The target was a BLUF domain-containing protein from the Bacteroidota/Chlorobiota group, possibly represented by a single domain.

Target sequence: MLYALLYRSVATHPVGELSLRALTVRAAQRNKELGVTGVLLHGVHEHLPEIPGAFLQWIEGPEEAVRKLFESISDDPRHQNVETIAEGPLAKLAGTNQRLFPDWDMEAGTIGELPATLAGFLTYVRRQKRGGGWALAA

Its site consisted mostly of loops, including Ala11 to Pro14, a stretch bearing His45, Leu48, Glu50, Ile51 and Pro52, and the polar pair Gln80 and Asn81. Strands supplied Val10, Ala54 and Glu83, and a helix supplied Ile111.

Starting nanobody (VHH) sequence: EVQLVESGGGLVQTGGSLRLSCTASGSISSFVWMGWYRQVPGTQYELVAGINNNGYIKYEDSVKGRFTISRDNAKNTLYLQMNSLKPEDTGMYYCAGANIRTIKVSWGQGTQVTVSS

Residues were numbered sequentially along each chain, without an antibody scheme, and a script chose the mutations, all in the binder. All structures and effects on binding were computed predictions, not laboratory measurements.

The first design combined p.Val32Ala in CDR1 with p.Arg101His in CDR3 and was predicted to weaken binding relative to the start. Val32 had packed against target Val10 and Pro52, whereas alanine only grazed Val10. His101 replaced a like-charge approach to target Arg8 with a hydrogen bond to Glu83, but the lost packing may have outweighed this.

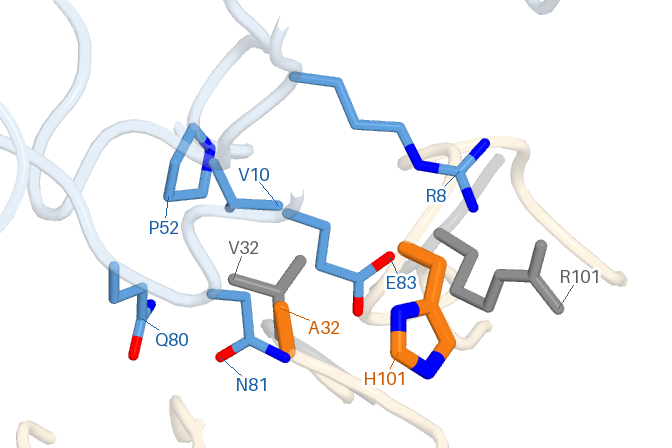
Mutations p.Val32Ala and p.Arg101His, with old side chains gray, new ones orange, and target residues including Arg8, Val10, Pro52 and Glu83 blue. In every panel, a dashed line is a polar contact in that particular model; only those that persist from model to model count as bonds in the text.

In CDR2, p.Asn54Val left predicted binding about the same. Both side chains merely brushed target Thr12 and Gln80, suggesting a peripheral position. The start remained the running best.

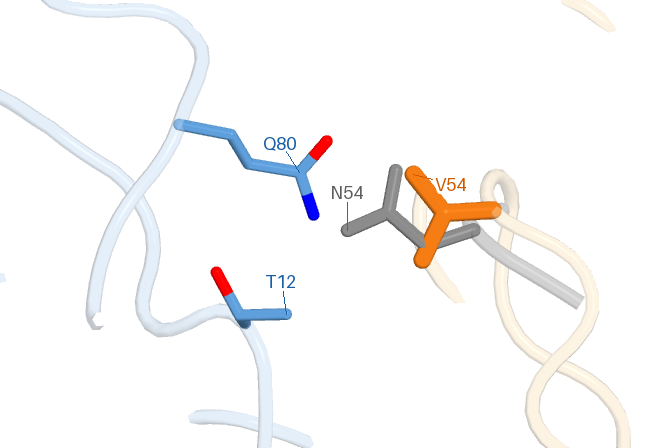
Mutation p.Asn54Val with target Thr12 and Gln80.

Nearby, p.Tyr56Ile made no appreciable difference to predicted binding and was not kept. Tyrosine had no stable target contact in this design, and isoleucine only just reached target His13.

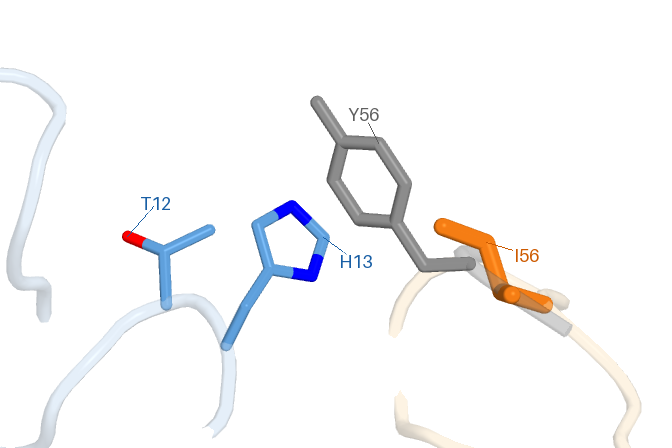
Mutation p.Tyr56Ile with target Thr12 and His13.

Pairing p.Asn53Leu with p.Asn54Thr in CDR2 gave a predicted loss. Asn53 had hydrogen-bonded to target Gln80, and neither new residue held a steady contact. Leucine's side chain cannot form that bond, a plausible cause, although the mutation was not tested alone.

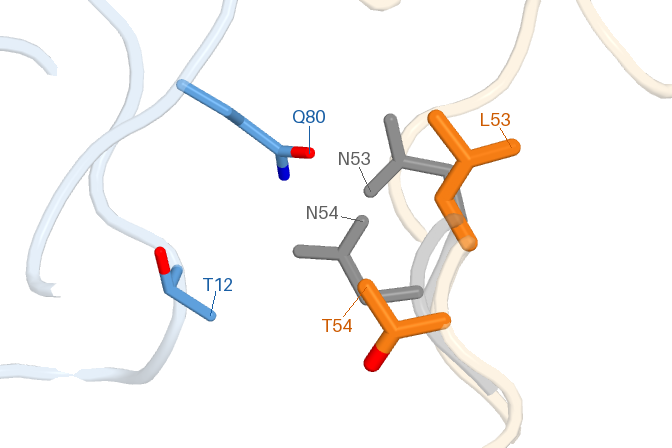
Mutations p.Asn53Leu and p.Asn54Thr with target Thr12 and Gln80.

A design carrying p.Trp33Tyr in CDR1 and p.Asn52Thr in CDR2 was predicted to strengthen binding and became the running best. Tyr33 kept tryptophan's contacts with target Glu50 and Ile51 and added Pro52. Thr52 also settled against that proline, whereas asparagine had skimmed target Thr12 and His13. Fuller enclosure of the nonpolar proline ring probably helped, but this comparison could not separate the two mutations.

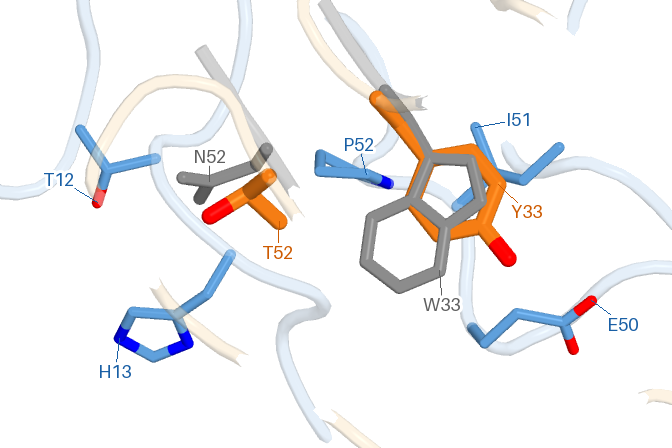
Mutations p.Trp33Tyr and p.Asn52Thr with target Thr12, His13, Glu50, Ile51 and Pro52.

In CDR3, p.Ile100Trp with p.Arg101Tyr produced a large predicted loss. Ile100 had rested on target Asn81, and tryptophan reached Val10 and Gln80 as well. Tyr101 lay against target Arg8, which arginine had only grazed. However, the binder shifted and its Ile103 lost contact with target Val10, suggesting that the rings did not fit the original arrangement.

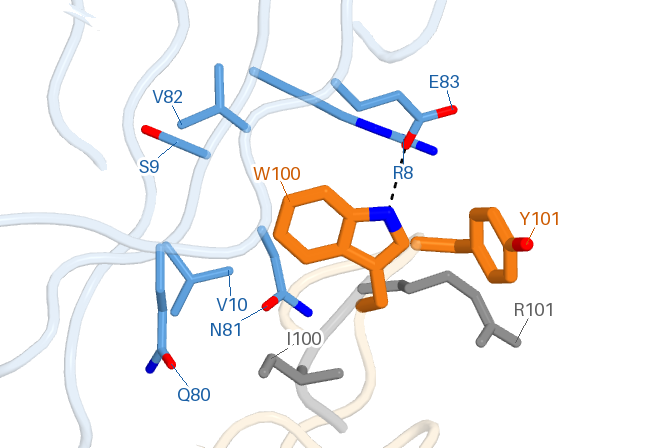
Mutations p.Ile100Trp and p.Arg101Tyr with target Arg8, Val10, Gln80, Asn81 and Glu83.

Together, p.Thr52Ser and p.Asn54Ser in CDR2 were predicted to weaken binding. Ser54 turned a faint contact with target Thr12 into a hydrogen bond to its backbone, but Ser52 no longer packed against target Pro52. Serine lacks threonine's methyl group, which may have mattered more than the new bond.

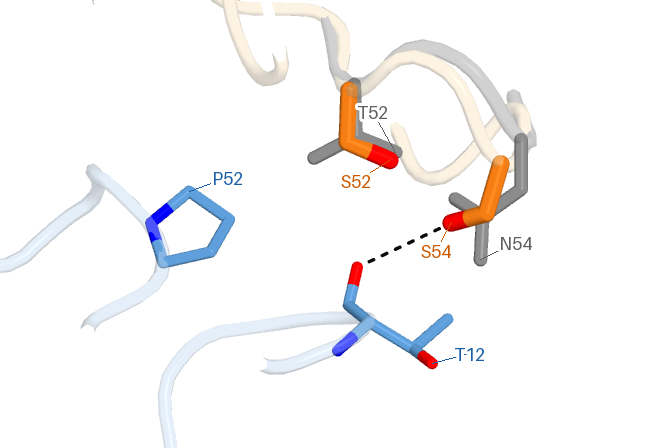
Mutations p.Thr52Ser and p.Asn54Ser with target Thr12 and Pro52.

The single mutation p.Thr52Lys was predicted to weaken binding greatly. The binder could not be placed reliably, so its new contacts were unknown. A long, charged side chain was presumably ill suited to threonine's place against target Pro52.

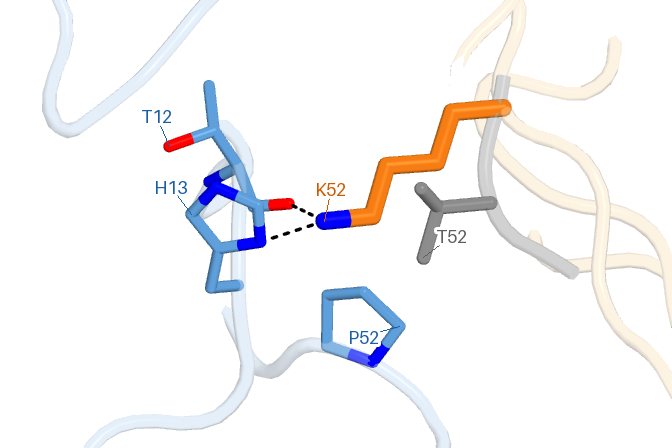
Mutation p.Thr52Lys with target Thr12, His13 and Pro52.

In CDR3, p.Ile103Gln brought a predicted gain and joined Tyr33 and Thr52 in the running best. Isoleucine had contacted target Val10 and Ile111. Glutamine kept Ile111, added Ala54 and hydrogen-bonded to target His45. Elsewhere, binder Ile100 gained packing against target Val10 and Gln80, as did binder Val105 against target Leu48. Glutamine's methylene groups and terminal amide seemed to suit a nonpolar patch bordered by histidine.

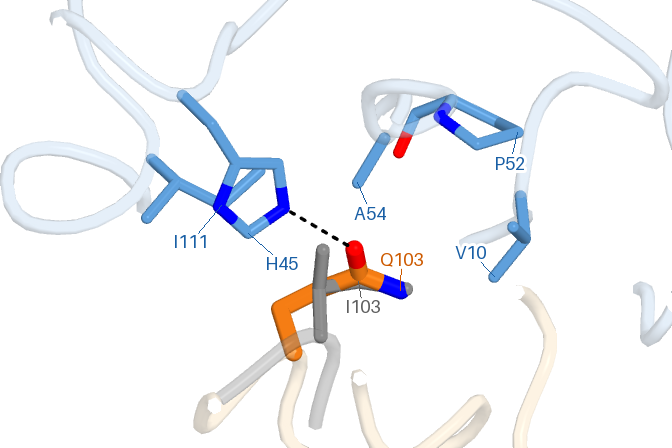
Mutation p.Ile103Gln with target Val10, His45, Ala54 and Ile111.

Combining p.Asn54Phe with p.Gln103Thr led to a large predicted loss, and no dependable binding arrangement emerged. Threonine was probably too short to reach target His45, and phenylalanine may have crowded target Thr12 and Gln80, which asparagine had lightly touched. Either or both could have been responsible.

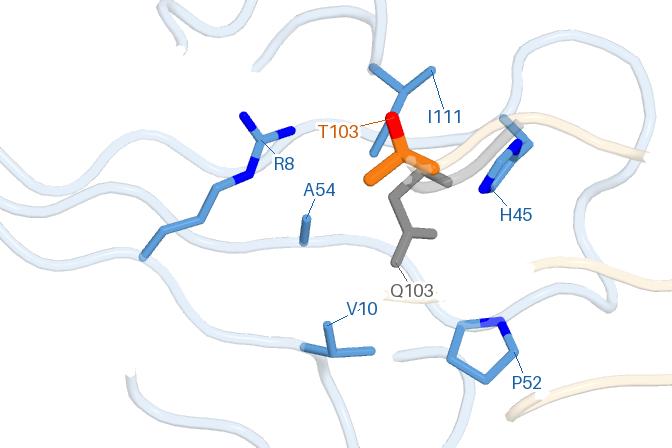
Mutation p.Gln103Thr, laid onto the earlier design's pose, with target Val10, His45, Ala54 and Ile111.

The reversion p.Tyr33Trp left predicted binding essentially unchanged, and Tyr33 stayed. Both rings lay against target Glu50, Ile51 and Pro52. This hinted that the earlier paired gain owed more to Thr52, although the background now included Gln103.

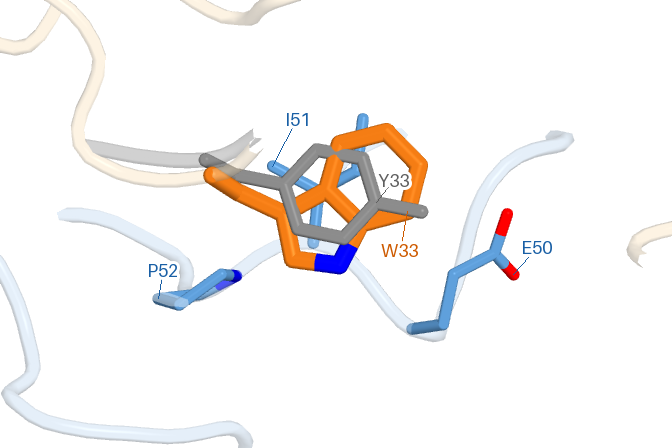
Mutation p.Tyr33Trp with target Glu50, Ile51 and Pro52.

With p.Lys58Arg in CDR2, predicted binding was much as before, and the running best stood. Lysine had marginal contact with target Glu50 and arginine had none that persisted, so neither appeared to exploit that negative charge.

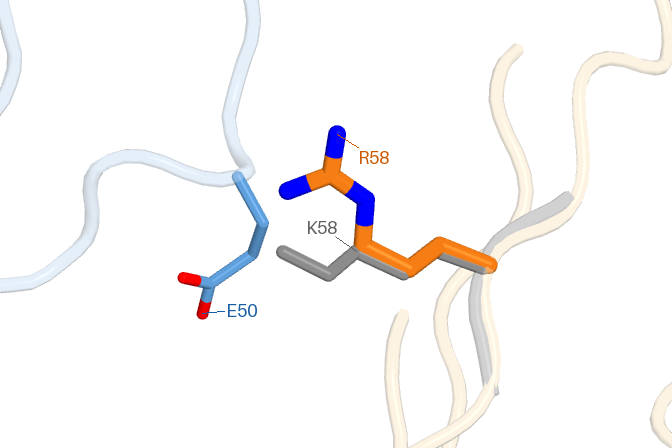
Mutation p.Lys58Arg with target Glu50.

The CDR1 pair p.Val32Ser and p.Tyr33Asp was predicted to weaken binding severely. The original residues had together covered target Val10, Glu50, Ile51 and Pro52, while the variant yielded no trustworthy placement. Small polar side chains probably gave up that packing, and aspartate may also have been repelled by Glu50.

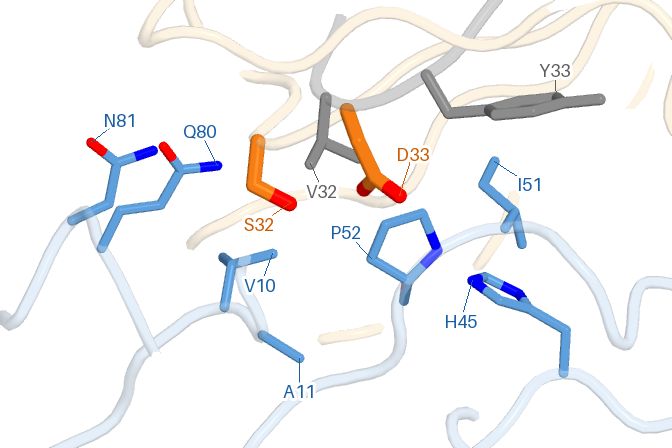
Mutations p.Val32Ser and p.Tyr33Asp with target Val10, Ile51 and Pro52.

In CDR3, p.Ile100Lys resulted in a predicted loss. Isoleucine had fitted against target Val10, Gln80 and Asn81, all of which lysine only brushed. A branched hydrophobic residue apparently suited this uncharged surface better than a flexible, charged one.

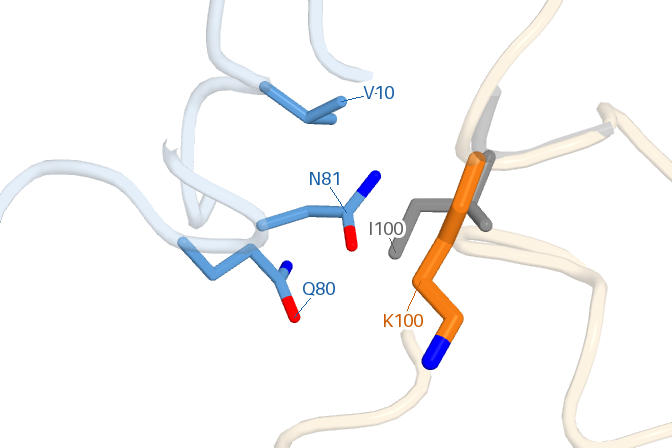
Mutation p.Ile100Lys with target Val10, Gln80 and Asn81.

Near the base of CDR3, p.Ala98Phe caused a large predicted loss. Alanine had sat against target Ile51, and phenylalanine additionally reached Val10, His45 and Ile111. Yet binder Val32 lost its contact with target Pro52, and binder Gln103 lost both its hydrogen bond to target His45 and its packing against Ala54. The ring seemingly made room by displacing useful neighbors.

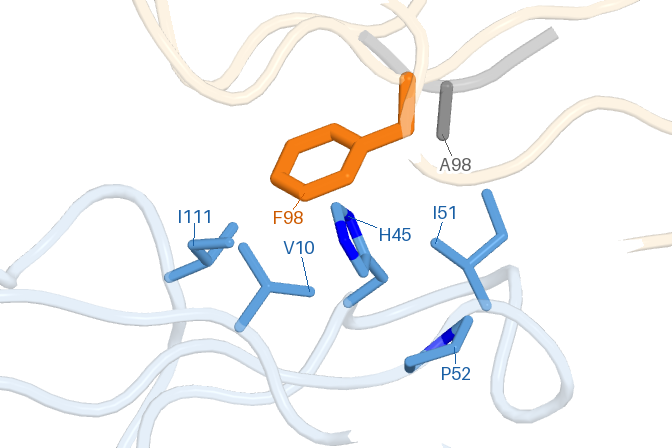
Mutation p.Ala98Phe with target Val10, His45, Ile51, Pro52 and Ile111.

In CDR1, p.Tyr33Arg was predicted to weaken binding sharply, and the complex could not be modelled with confidence. Although arginine might in principle pair with target Glu50, it probably could not replace an aromatic ring against target Ile51 and Pro52.

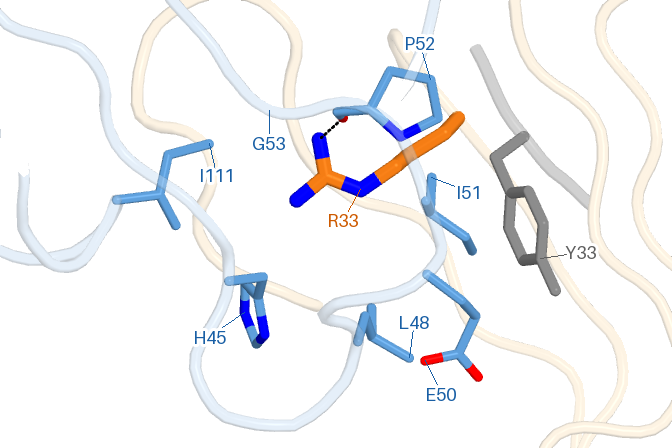
Mutation p.Tyr33Arg with target Leu48, Glu50, Ile51 and Pro52.

The best design overall carried p.Trp33Tyr, p.Asn52Thr and p.Ile103Gln. It showed a large predicted gain over the start, with a confidently modelled interface.

Final sequence: EVQLVESGGGLVQTGGSLRLSCTASGSISSFVYMGWYRQVPGTQYELVAGITNNGYIKYEDSVKGRFTISRDNAKNTLYLQMNSLKPEDTGMYYCAGANIRTQKVSWGQGTQVTVSS

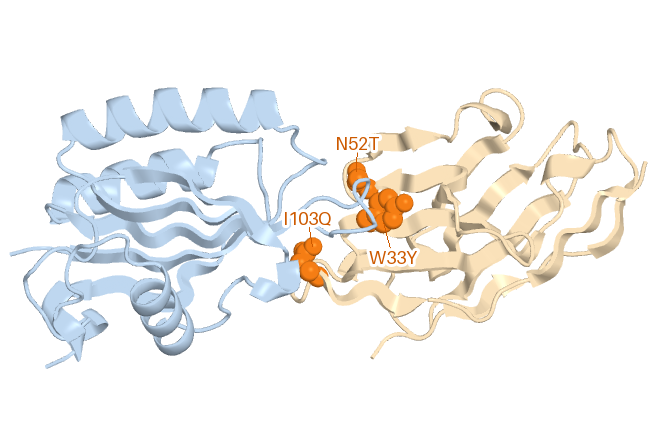
The whole final complex, with the target pale blue, the binder pale orange and the side chains that differ from the start as orange spheres.

Overall, the predictions favored close, uncharged packing around target Val10, Ile51 and Pro52. On the binder, this meant valine at 32, tyrosine or tryptophan at 33, threonine at 52, a small residue at 98 and isoleucine at 100. They also favored amides able to reach polar partners, with binder Gln103 bonding to target His45 and, on less direct evidence, binder Asn53 to target Gln80.

Binder Tyr37, Leu47, Val105 and Trp107 between them covered target Leu48 and Glu50, with Tyr37 hydrogen-bonding to the latter, but these positions were never varied. In the final model, binder Arg101 formed a salt bridge with target Glu83, and binder Tyr56 rested on target His13 and Pro14. The single mutations tried at 54, 56 and 58 made little difference. The predictions disfavored charge at 33, 52 or 100, along with designs that shortened residues 32, 52 or 103 or placed large rings at 98 or 100, where added contacts came at the expense of existing ones.